# Fitting a nanobody to an ArsR/SmtB family metalloregulator

A histidine, set in a loop just past the end of a helix, marked the site studied here. The target was an ArsR/SmtB family metalloregulatory transcription factor from Gammaproteobacteria, and the binder was a nanobody. All structures and binding changes came from computation, not from laboratory measurement.

Target sequence: MSPLSFYKCLADDTRLKILLLLVTHKSLCVCDLIDALSLSQPKISRHLADLRKCNVVEAQRQGKWMYYQLHTGLPEWAQRVLKTTEQANQDYMQEAYNRLEHAMSNNCQETSS

Starting nanobody: EVQLVESGGGLVQPGGSLRLSCAASWFISINGAYIGWVRRAPGKGEELVARIIPYSGKTYYADSVKGRFTISADISKNTAYLQMNSLRVEDTAVYYCARRDPYLKYSGRPAIWGQGTLVTVSS

A model of the two together, with the target as the first chain:
């Protein structure tokens, strides 16, 4: 994967937010991404397809749900770029984190795992 | 592969202080998650001592430690801290750092645990 190809894949508000959520949570299903980003399922699915096409994410079925994670072949330098971006840009992700926390507050926190 | 590195345990007299640290590996984000400590005393089950949500600063403390322990996080260092003041003999336990995702409606994932650090409070 070339650096230019990688950065072109990141150059979208929704795709970047999906990637930063996958840095934070390791593996997420489409429904969790919909909730976190407050977007429609077709829109999330389209962006996930774009991220799969550029080899930045991969999908895995677990029961009836499809889960997404960062592609295992993603070079370490690219993983570090994403991690550094997430760590230094809390405000960019604040609404997504708030939506996840709100969902947690509606379901007892002691049962989260 | 080590994911959470705990430090700061040891032997201390009653009334003393210790500061535990939990440094997550660079590929483990503490932002957007719960991070905190669970302790296990000999012959007892696990007790959630304290946790923090680093991006919001929201905290939880067990009643047994309120007013004596303070949890904090430094997102830039990917590290959580537990300041333990006014230590008592009953605080003696192995303290495990744990990172949990928030409850996600459609995702379930196991917590990530540290190796544990022994805190001994004896007169």
């Amino acid at each position: 994967m070339s650096p230019l190809s990688f950065y072109k894949c990141l150059a979208d508000d929704t795709r970047l937010k999906i990637l930063l959520l996958l840095v934070t949570h390791k593996s997420l299903c489409v429904c969790d991404l919909i909730d976190a980003l407050s977007l429609s399922q077709p829109k999330i699915s389209r962006h996930l397809a774009d991220l799969r096409k550029c080899n930045v994410v991969e999908a895995q079925r677990q029961g009836k749900w499809m889960y997404y994670q960062l592609h295992t072949g993603l070079p370490e330098w690219a993983q570090r770029v994403l991690k550094t971006t997430e760590q230094a840009n809390q405000d960019y992700m604040q609404e997504a984190y708030n939506r996840l926390e709100h969902a947690m507050s509606n379901n007892c926190q002691e049962t989260s795992s | 592969e080590v994911q959470l590195v705990e430090s700061g345990g040891g032997l201390v007299q009653p009334g003393g202080s210790l500061r535990l640290s939990c440094a997550a590996s660079w590929f483990i984000s503490i932002n957007g998650a719960y991070i905190g400590w669970v302790r296990r005393a000999p012959g007892k089950g696990e007790e959630l001592v304290a946790r923090i949500i680093p991006y919001s600063g929201k905290t939880y403390y067990a009643d047994s430690v309120k007013g004596r322990f303070t949890i904090s996080a430094d997102i830039s260092k990917n590290t959580a801290y537990l300041q333990m003041n006014s230590l008592r003999v009953e605080d003696t336990a192995v303290y495990y750092c744990a990172r949990r995702d928030p409850y996600l409606k459609y995702s379930g994932r196991p917590a990530i645990w540290g190796q544990g650090t022994l805190v001994t409070v004896s007169s």

Numbering ran sequentially along each chain, without an antibody scheme. The nanobody's CDR3 loop lay against that histidine, target H25, and the stretch following it. CDR1 reached target T24 and the helical residues from E76 to Y97, while CDR2 met target Y97, N98 and E101. Each design swapped one or two binder residues in the best design so far, called the reference, and was compared with it.

## Contacts of CDR1 and CDR3

The first design swapped G to F at position 32, where the glycine had only grazed target T24, H25 and Y97. Carrying this swap, the nanobody was predicted to bind far more weakly than the reference. It could not be placed reliably on the target, perhaps because the ring lacked room with the surrounding loops as they stood.

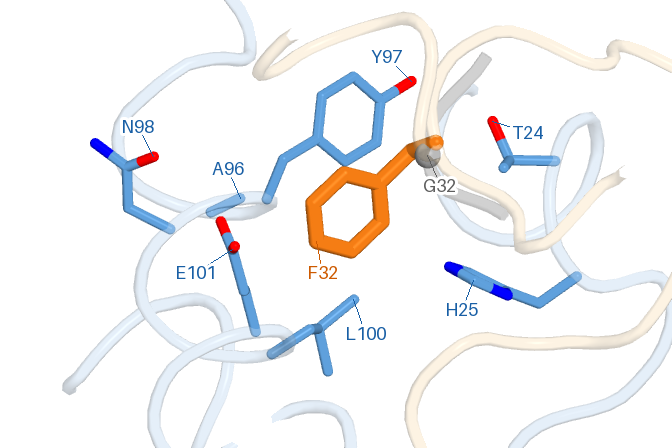
G to F at position 32, laid onto the reference pose, with the old side chain gray, the new one orange and target residues including T24, H25 and Y97 blue. The close-ups each come from a single predicted structure, whose polar contacts are dashed; the text counts only contacts that most of the models share.

The next swap was Y to D at position 103, whose ring had rested on target M104. In this variant, the modelled interaction was greatly weakened. No dependable binding geometry emerged, plausibly because a short, charged side chain made a poor partner for methionine.

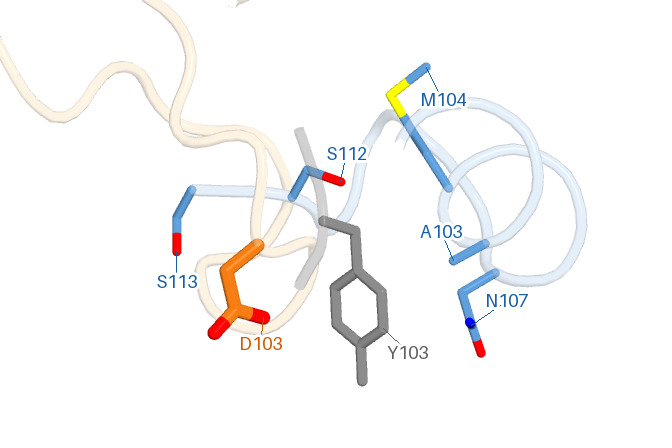
Y to D at position 103, laid onto the reference pose, near target A103, M104 and N107.

W to Q at position 26 replaced a tryptophan lying across target E76, Q79, R80 and K83. The swap was a large predicted loss for binding. The pose became uncertain, and glutamine probably could not cover the nonpolar stems of these long side chains as the broad indole ring had.

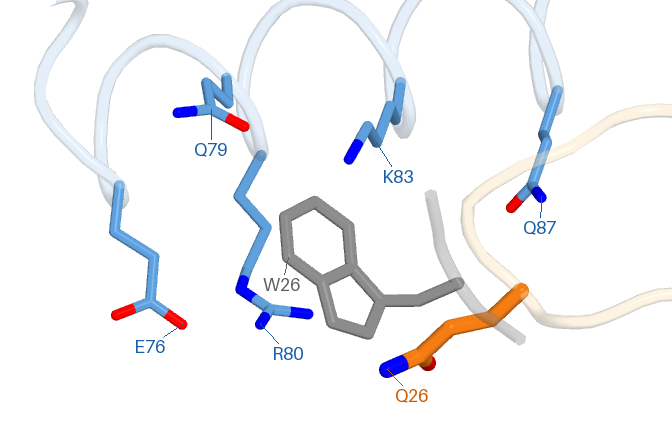
W to Q at position 26, beside target E76, Q79, R80 and K83.

## CDR2 and CDR3

R to Q at position 51 changed a CDR2 residue with no lasting hold on the target. With this swap, the nanobody was expected to bind about as well as the reference, which was kept. Glutamine also found no steady partner, suggesting that the position mattered little, although packing lapsed between binder Y34 and target M104 and between binder D101 and target H25.

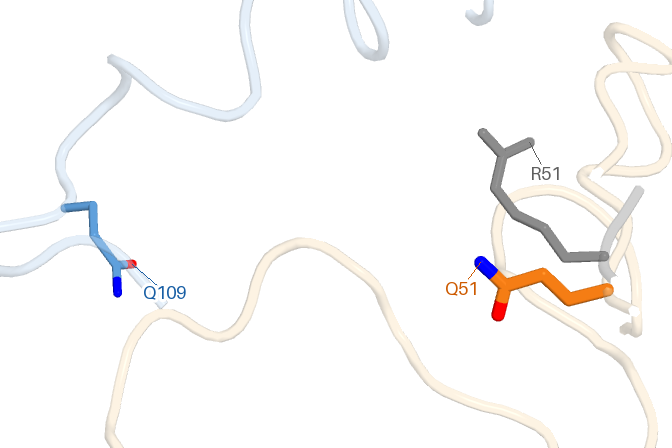
R to Q at position 51, with target Q109.

Another design combined Y to L at position 55 with Y to M at position 103. Binder Y55 had packed and hydrogen-bonded along target Y97, N98 and E101, while binder Y103 had met target M104. In this variant, the computed interaction was much weakened. Its geometry was unresolved. Leucine had no hydroxyl for those hydrogen bonds, a possible cause, but neither swap was tested alone.

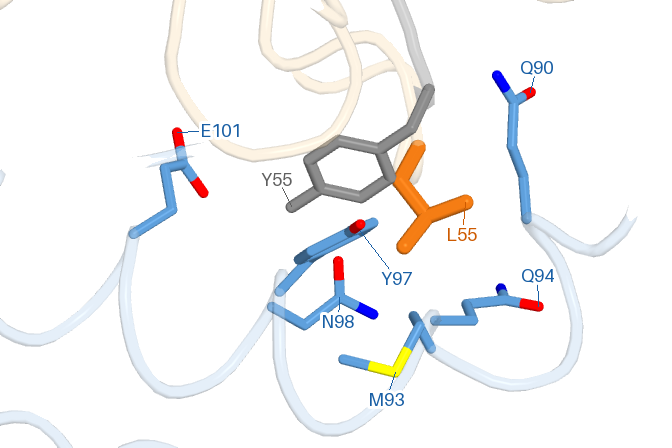
Y to L at position 55, near target Y97, N98 and E101.

R to H at position 51 came with R to Y at position 109. Only the latter arginine had made steady contact, against target K26. The pair was predicted to be binding-neutral and was not kept. The histidine stayed unengaged, while the tyrosine lay against target H25 and K26. Binder Y103 gained packing on target E101 as binder Y55 lost it, and binder Y34 left target M104, so gains and losses may have cancelled.

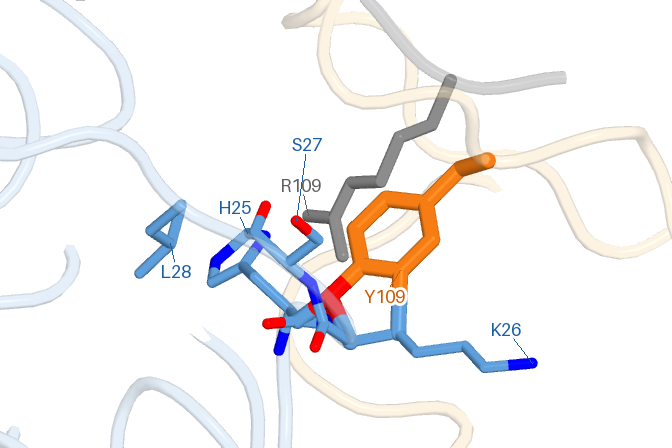
R to Y at position 109, beside target H25, K26, S27 and L28.

I to L at position 53 was paired with D to S at position 101. The isoleucine had touched target E101, and the aspartate had leaned on and hydrogen-bonded to target H25. Carrying both, the nanobody was modelled as a weaker binder than the reference. No trustworthy pose showed whether the altered branching or serine's shorter reach was responsible.

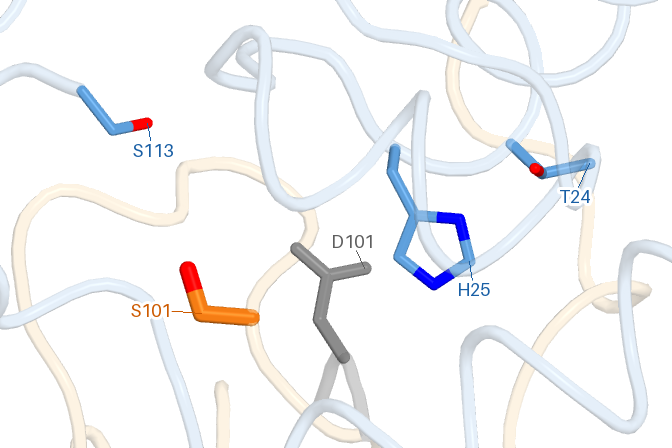
D to S at position 101, near target T24, H25 and S113.

## The surface around target T24 and Y97, and its flanks

W to G at position 26 accompanied L to V at position 104. The tryptophan had covered the target helix from E76 to K83, whereas the leucine had merely brushed target L28, D32 and L100. In this variant, the predicted interaction was severely weakened. No clear pose remained, and the earlier glutamine result made the missing indole the likelier cause.

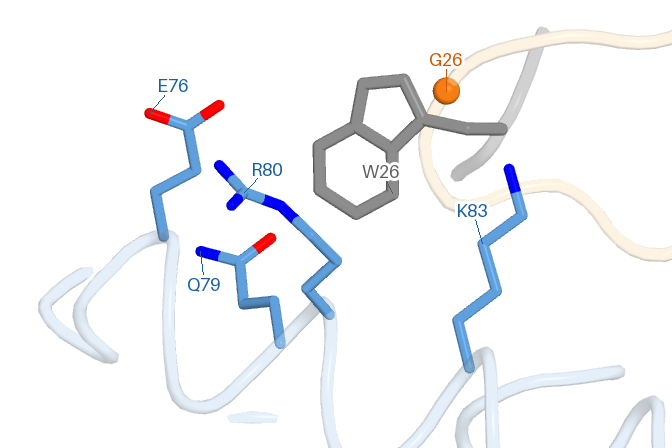
W to G at position 26, opposite target E76, Q79, R80 and K83.

G to L at position 32 returned to the glycine skimming target T24, H25 and Y97. The swap was a large computed loss for binding. As with phenylalanine, the nanobody found no convincing placement, suggesting that this version of the interface could not accommodate bulk there.

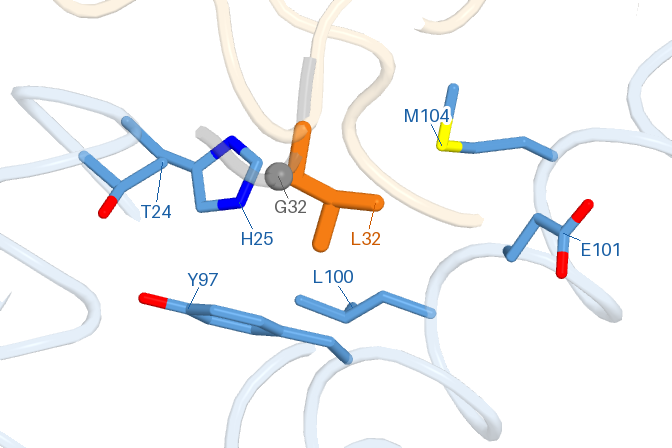
G to L at position 32, among target T24, H25, Y97 and L100.

N to S at position 31 was combined with L to G at position 104. The asparagine had hydrogen-bonded to target E86 and rested on Y97, and the leucine had lightly touched target L28, D32 and L100. Carrying these swaps, the nanobody was predicted to bind more strongly, and it became the reference.

Serine kept the bond to target E86, glycine grazed target S27, L28 and Y67, and the pose shifted. Binder I75, N78 and K105 gained contacts with target Q87, K83 and Y67, respectively, while binder Y34 lost its packing and Y55 some hydrogen bonds. The smaller residues may have let the nanobody settle differently, though neither could be credited alone.

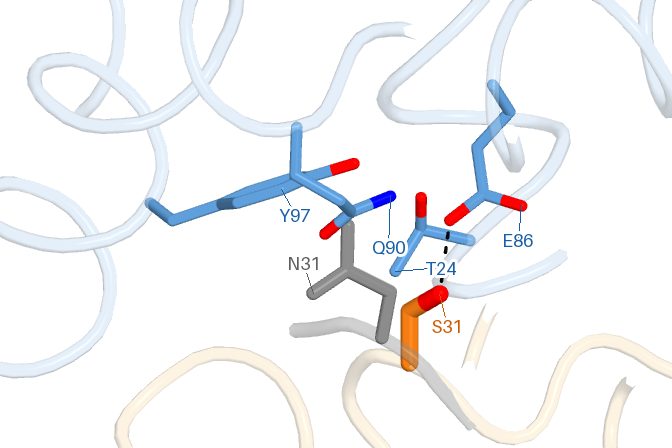
N to S at position 31, near target T24, E86, Q90 and Y97.

The next design joined G to F at position 32 with K to R at position 105. The glycine had just reached target T24 and H25. The lysine had lain against target S27, Q62 and Y67 and hydrogen-bonded to Q60. In this variant, the modelled interaction was strengthened, and both swaps were carried forward.

Phenylalanine nestled among target T24, H25, Y97, L100 and E101, and arginine formed a salt bridge with target D35, although binder D101 lost its hydrogen bond to target H25. Since the same phenylalanine had fared badly before, its fit apparently depended on the smaller residues at positions 31 and 104, on the arginine, or on both.

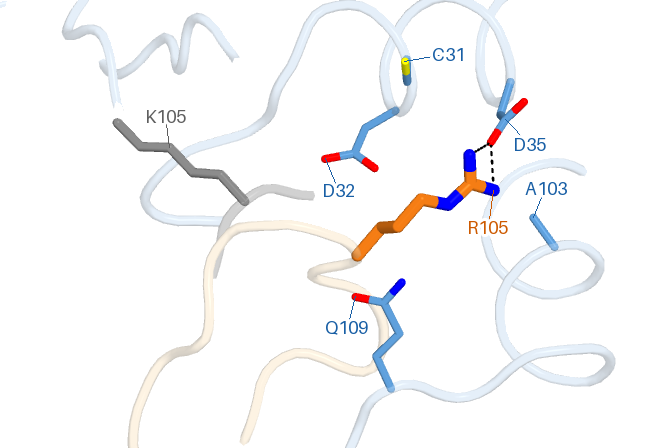
K to R at position 105, with the old binder laid onto the new pose, near target C31, D32 and D35.

S to L at position 31 replaced a serine that had hydrogen-bonded to target E86 and touched Q90. The swap was a large predicted loss for binding. The complex was poorly defined, probably because leucine added bulk and offered the glutamate no side-chain hydrogen bond.

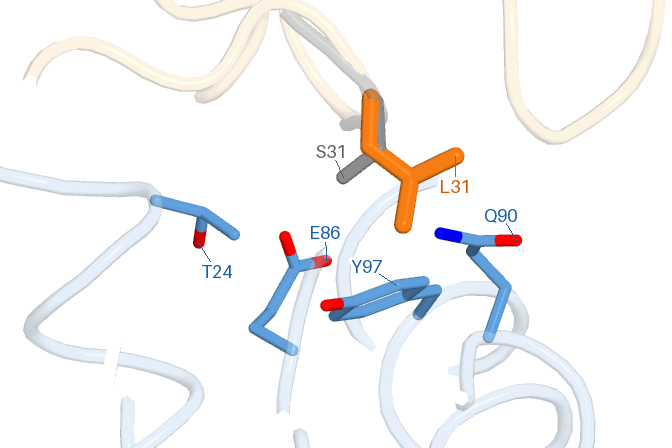
S to L at position 31, laid onto the reference pose, near target E86, Q90 and Y97.

## Contacts with target E101, H25 and N98

I to P at position 53 altered a residue by then only in glancing contact with target E101. Carrying proline, the nanobody was expected to be a far weaker binder than the reference. No reliable pose was found. So slight a contact did not explain the result, but proline may have distorted CDR2, especially beside binder P54.

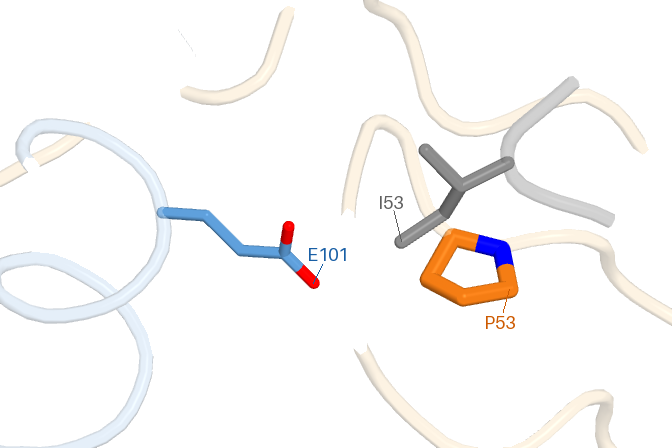
I to P at position 53, laid onto the reference pose, with target E101.

P to I at position 102 replaced a proline resting against target H25. In this variant, the computed interaction was strengthened, making it the reference. The isoleucine backbone hydrogen-bonded to target H25, and binder W113 gained contact with target S113. Removing the proline ring freed a backbone NH and relaxed a constraint on the loop, either of which could have allowed the bond.

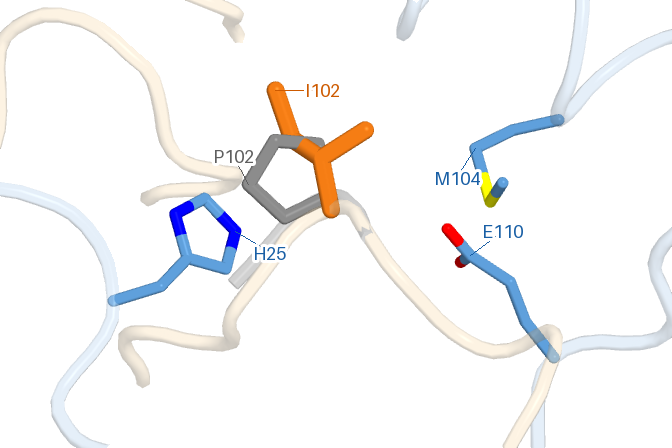
P to I at position 102, near target H25, M104 and E110.

S to W at position 31 came with K to E at position 58. The serine had engaged target E86 and Q90, and the lysine had made a salt bridge with target E101. Together the swaps were a large modelled loss for binding. The placement was uncertain, and either crowding by tryptophan or repulsion between the glutamates could have been responsible.

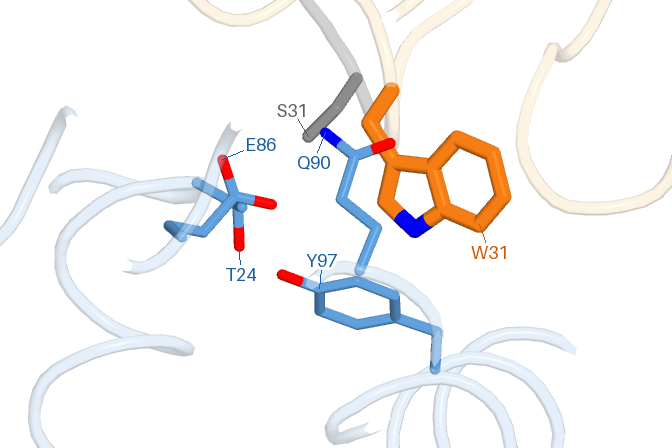
S to W at position 31, beside target T24, E86, Q90 and Y97.

Y to Q at position 55 was paired with I to Q at position 102. The tyrosine had lain along target Q90, Q94 and Y97 and hydrogen-bonded to N98, while the isoleucine backbone had bonded to target H25. With both glutamines, the nanobody was predicted to bind far more weakly than the reference. It had no well-defined pose. Loss of the ring would fit both designs that changed position 55, but each included a second swap.

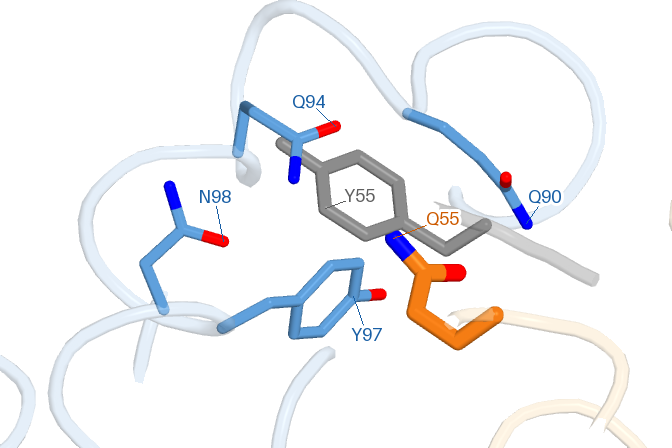
Y to Q at position 55, near target Q90, Q94, Y97 and N98.

## The aromatic side chains of CDR1 and CDR3

W to G at position 26 was combined with F to G at position 32. The tryptophan had covered target E76, Q79 and R80, with a backbone hydrogen bond to K83, and the phenylalanine had sat among target T24, H25, Y97 and L100. In this variant, the predicted interaction was greatly weakened. No credible complex emerged, presumably because glycine replaced neither packing surface and loosened CDR1.

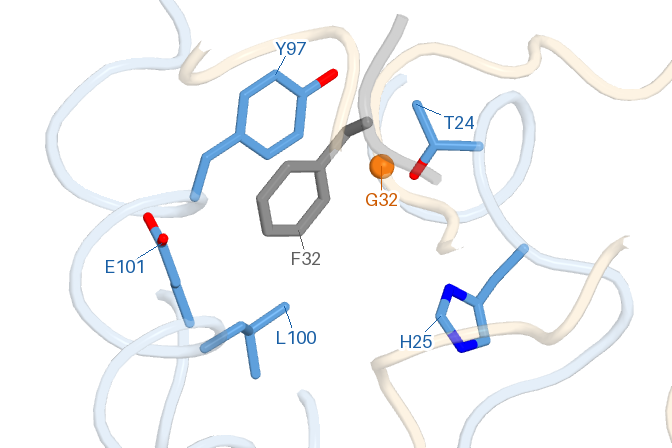
F to G at position 32, among target T24, H25, Y97 and L100.

W to D at position 26 changed the same helix contact, alongside Y to K at position 34, where tyrosine had scarcely reached target E110. The pair was a large computed loss for binding. Aspartate retained only the backbone bond to target K83, and lysine had no steady partner. The pose moved, bringing binder F27 against target L70 and Q79 but costing binder S29 its packing and S76 its bond to target Q87. Loss of the indole was again a likely contributor.

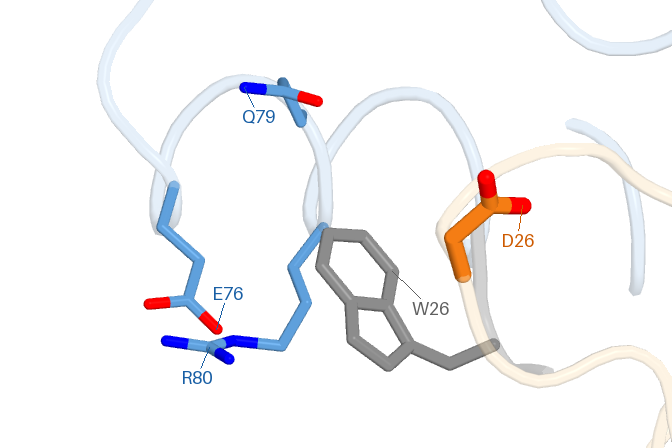
W to D at position 26, opposite target E76, Q79 and R80.

Y to I at position 103 replaced a ring lying on target L100 and M104. Carrying isoleucine, the nanobody was predicted to bind much like the reference, which stayed in place. The new residue packed against target H25 and L100 and made a backbone hydrogen bond to that histidine, while binder R105 lost its salt bridge and W113 its packing. Set beside the aspartate result, this suggested that nonpolar bulk mattered more here than aromaticity, although the backgrounds differed.

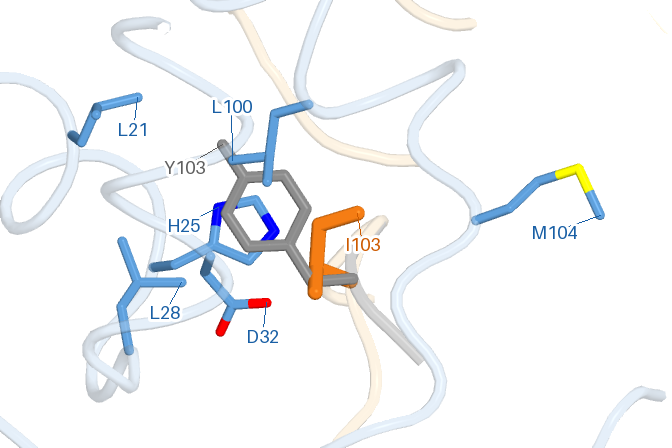
Y to I at position 103, near target H25, L28, L100 and M104.

## The whole interface

The best design overall carried N to S at position 31, G to F at position 32, P to I at position 102, L to G at position 104 and K to R at position 105. It was predicted to bind far better than the start, with a confidently modelled interface.

Final nanobody: EVQLVESGGGLVQPGGSLRLSCAASWFISISFAYIGWVRRAPGKGEELVARIIPYSGKTYYADSVKGRFTISADISKNTAYLQMNSLRVEDTAVYYCARRDIYGRYSGRPAIWGQGTLVTVSS

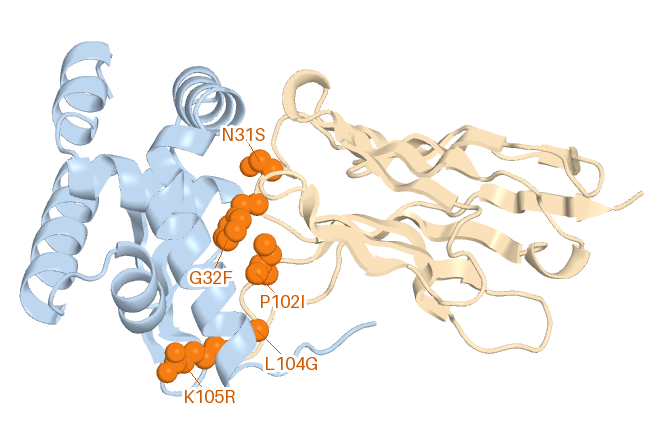
The final complex, with the target pale blue, the binder pale orange and side chains that differ from the start as orange spheres.

In CDR1, the predictions favored tryptophan at position 26 across the target helix and a small hydrogen-bond donor at position 31 facing target E86. Phenylalanine at position 32 fitted between target H25 and Y97, but only in designs that also carried binder S31, G104 and R105. In CDR2, the favored designs kept tyrosine at position 55 along target Y97 and a positive charge at position 58 opposite target E101, though neither was tested alone. In CDR3, they had a backbone at position 102 able to bond to target H25 and a sizeable hydrophobic side chain at position 103 near target L100. Position 51 tolerated change.

The predictions argued against small or polar replacements at position 26, bulky hydrophobic residues at position 31, proline at position 53 and aspartate at position 103, and against enlarging position 32 without regard to the loops around it.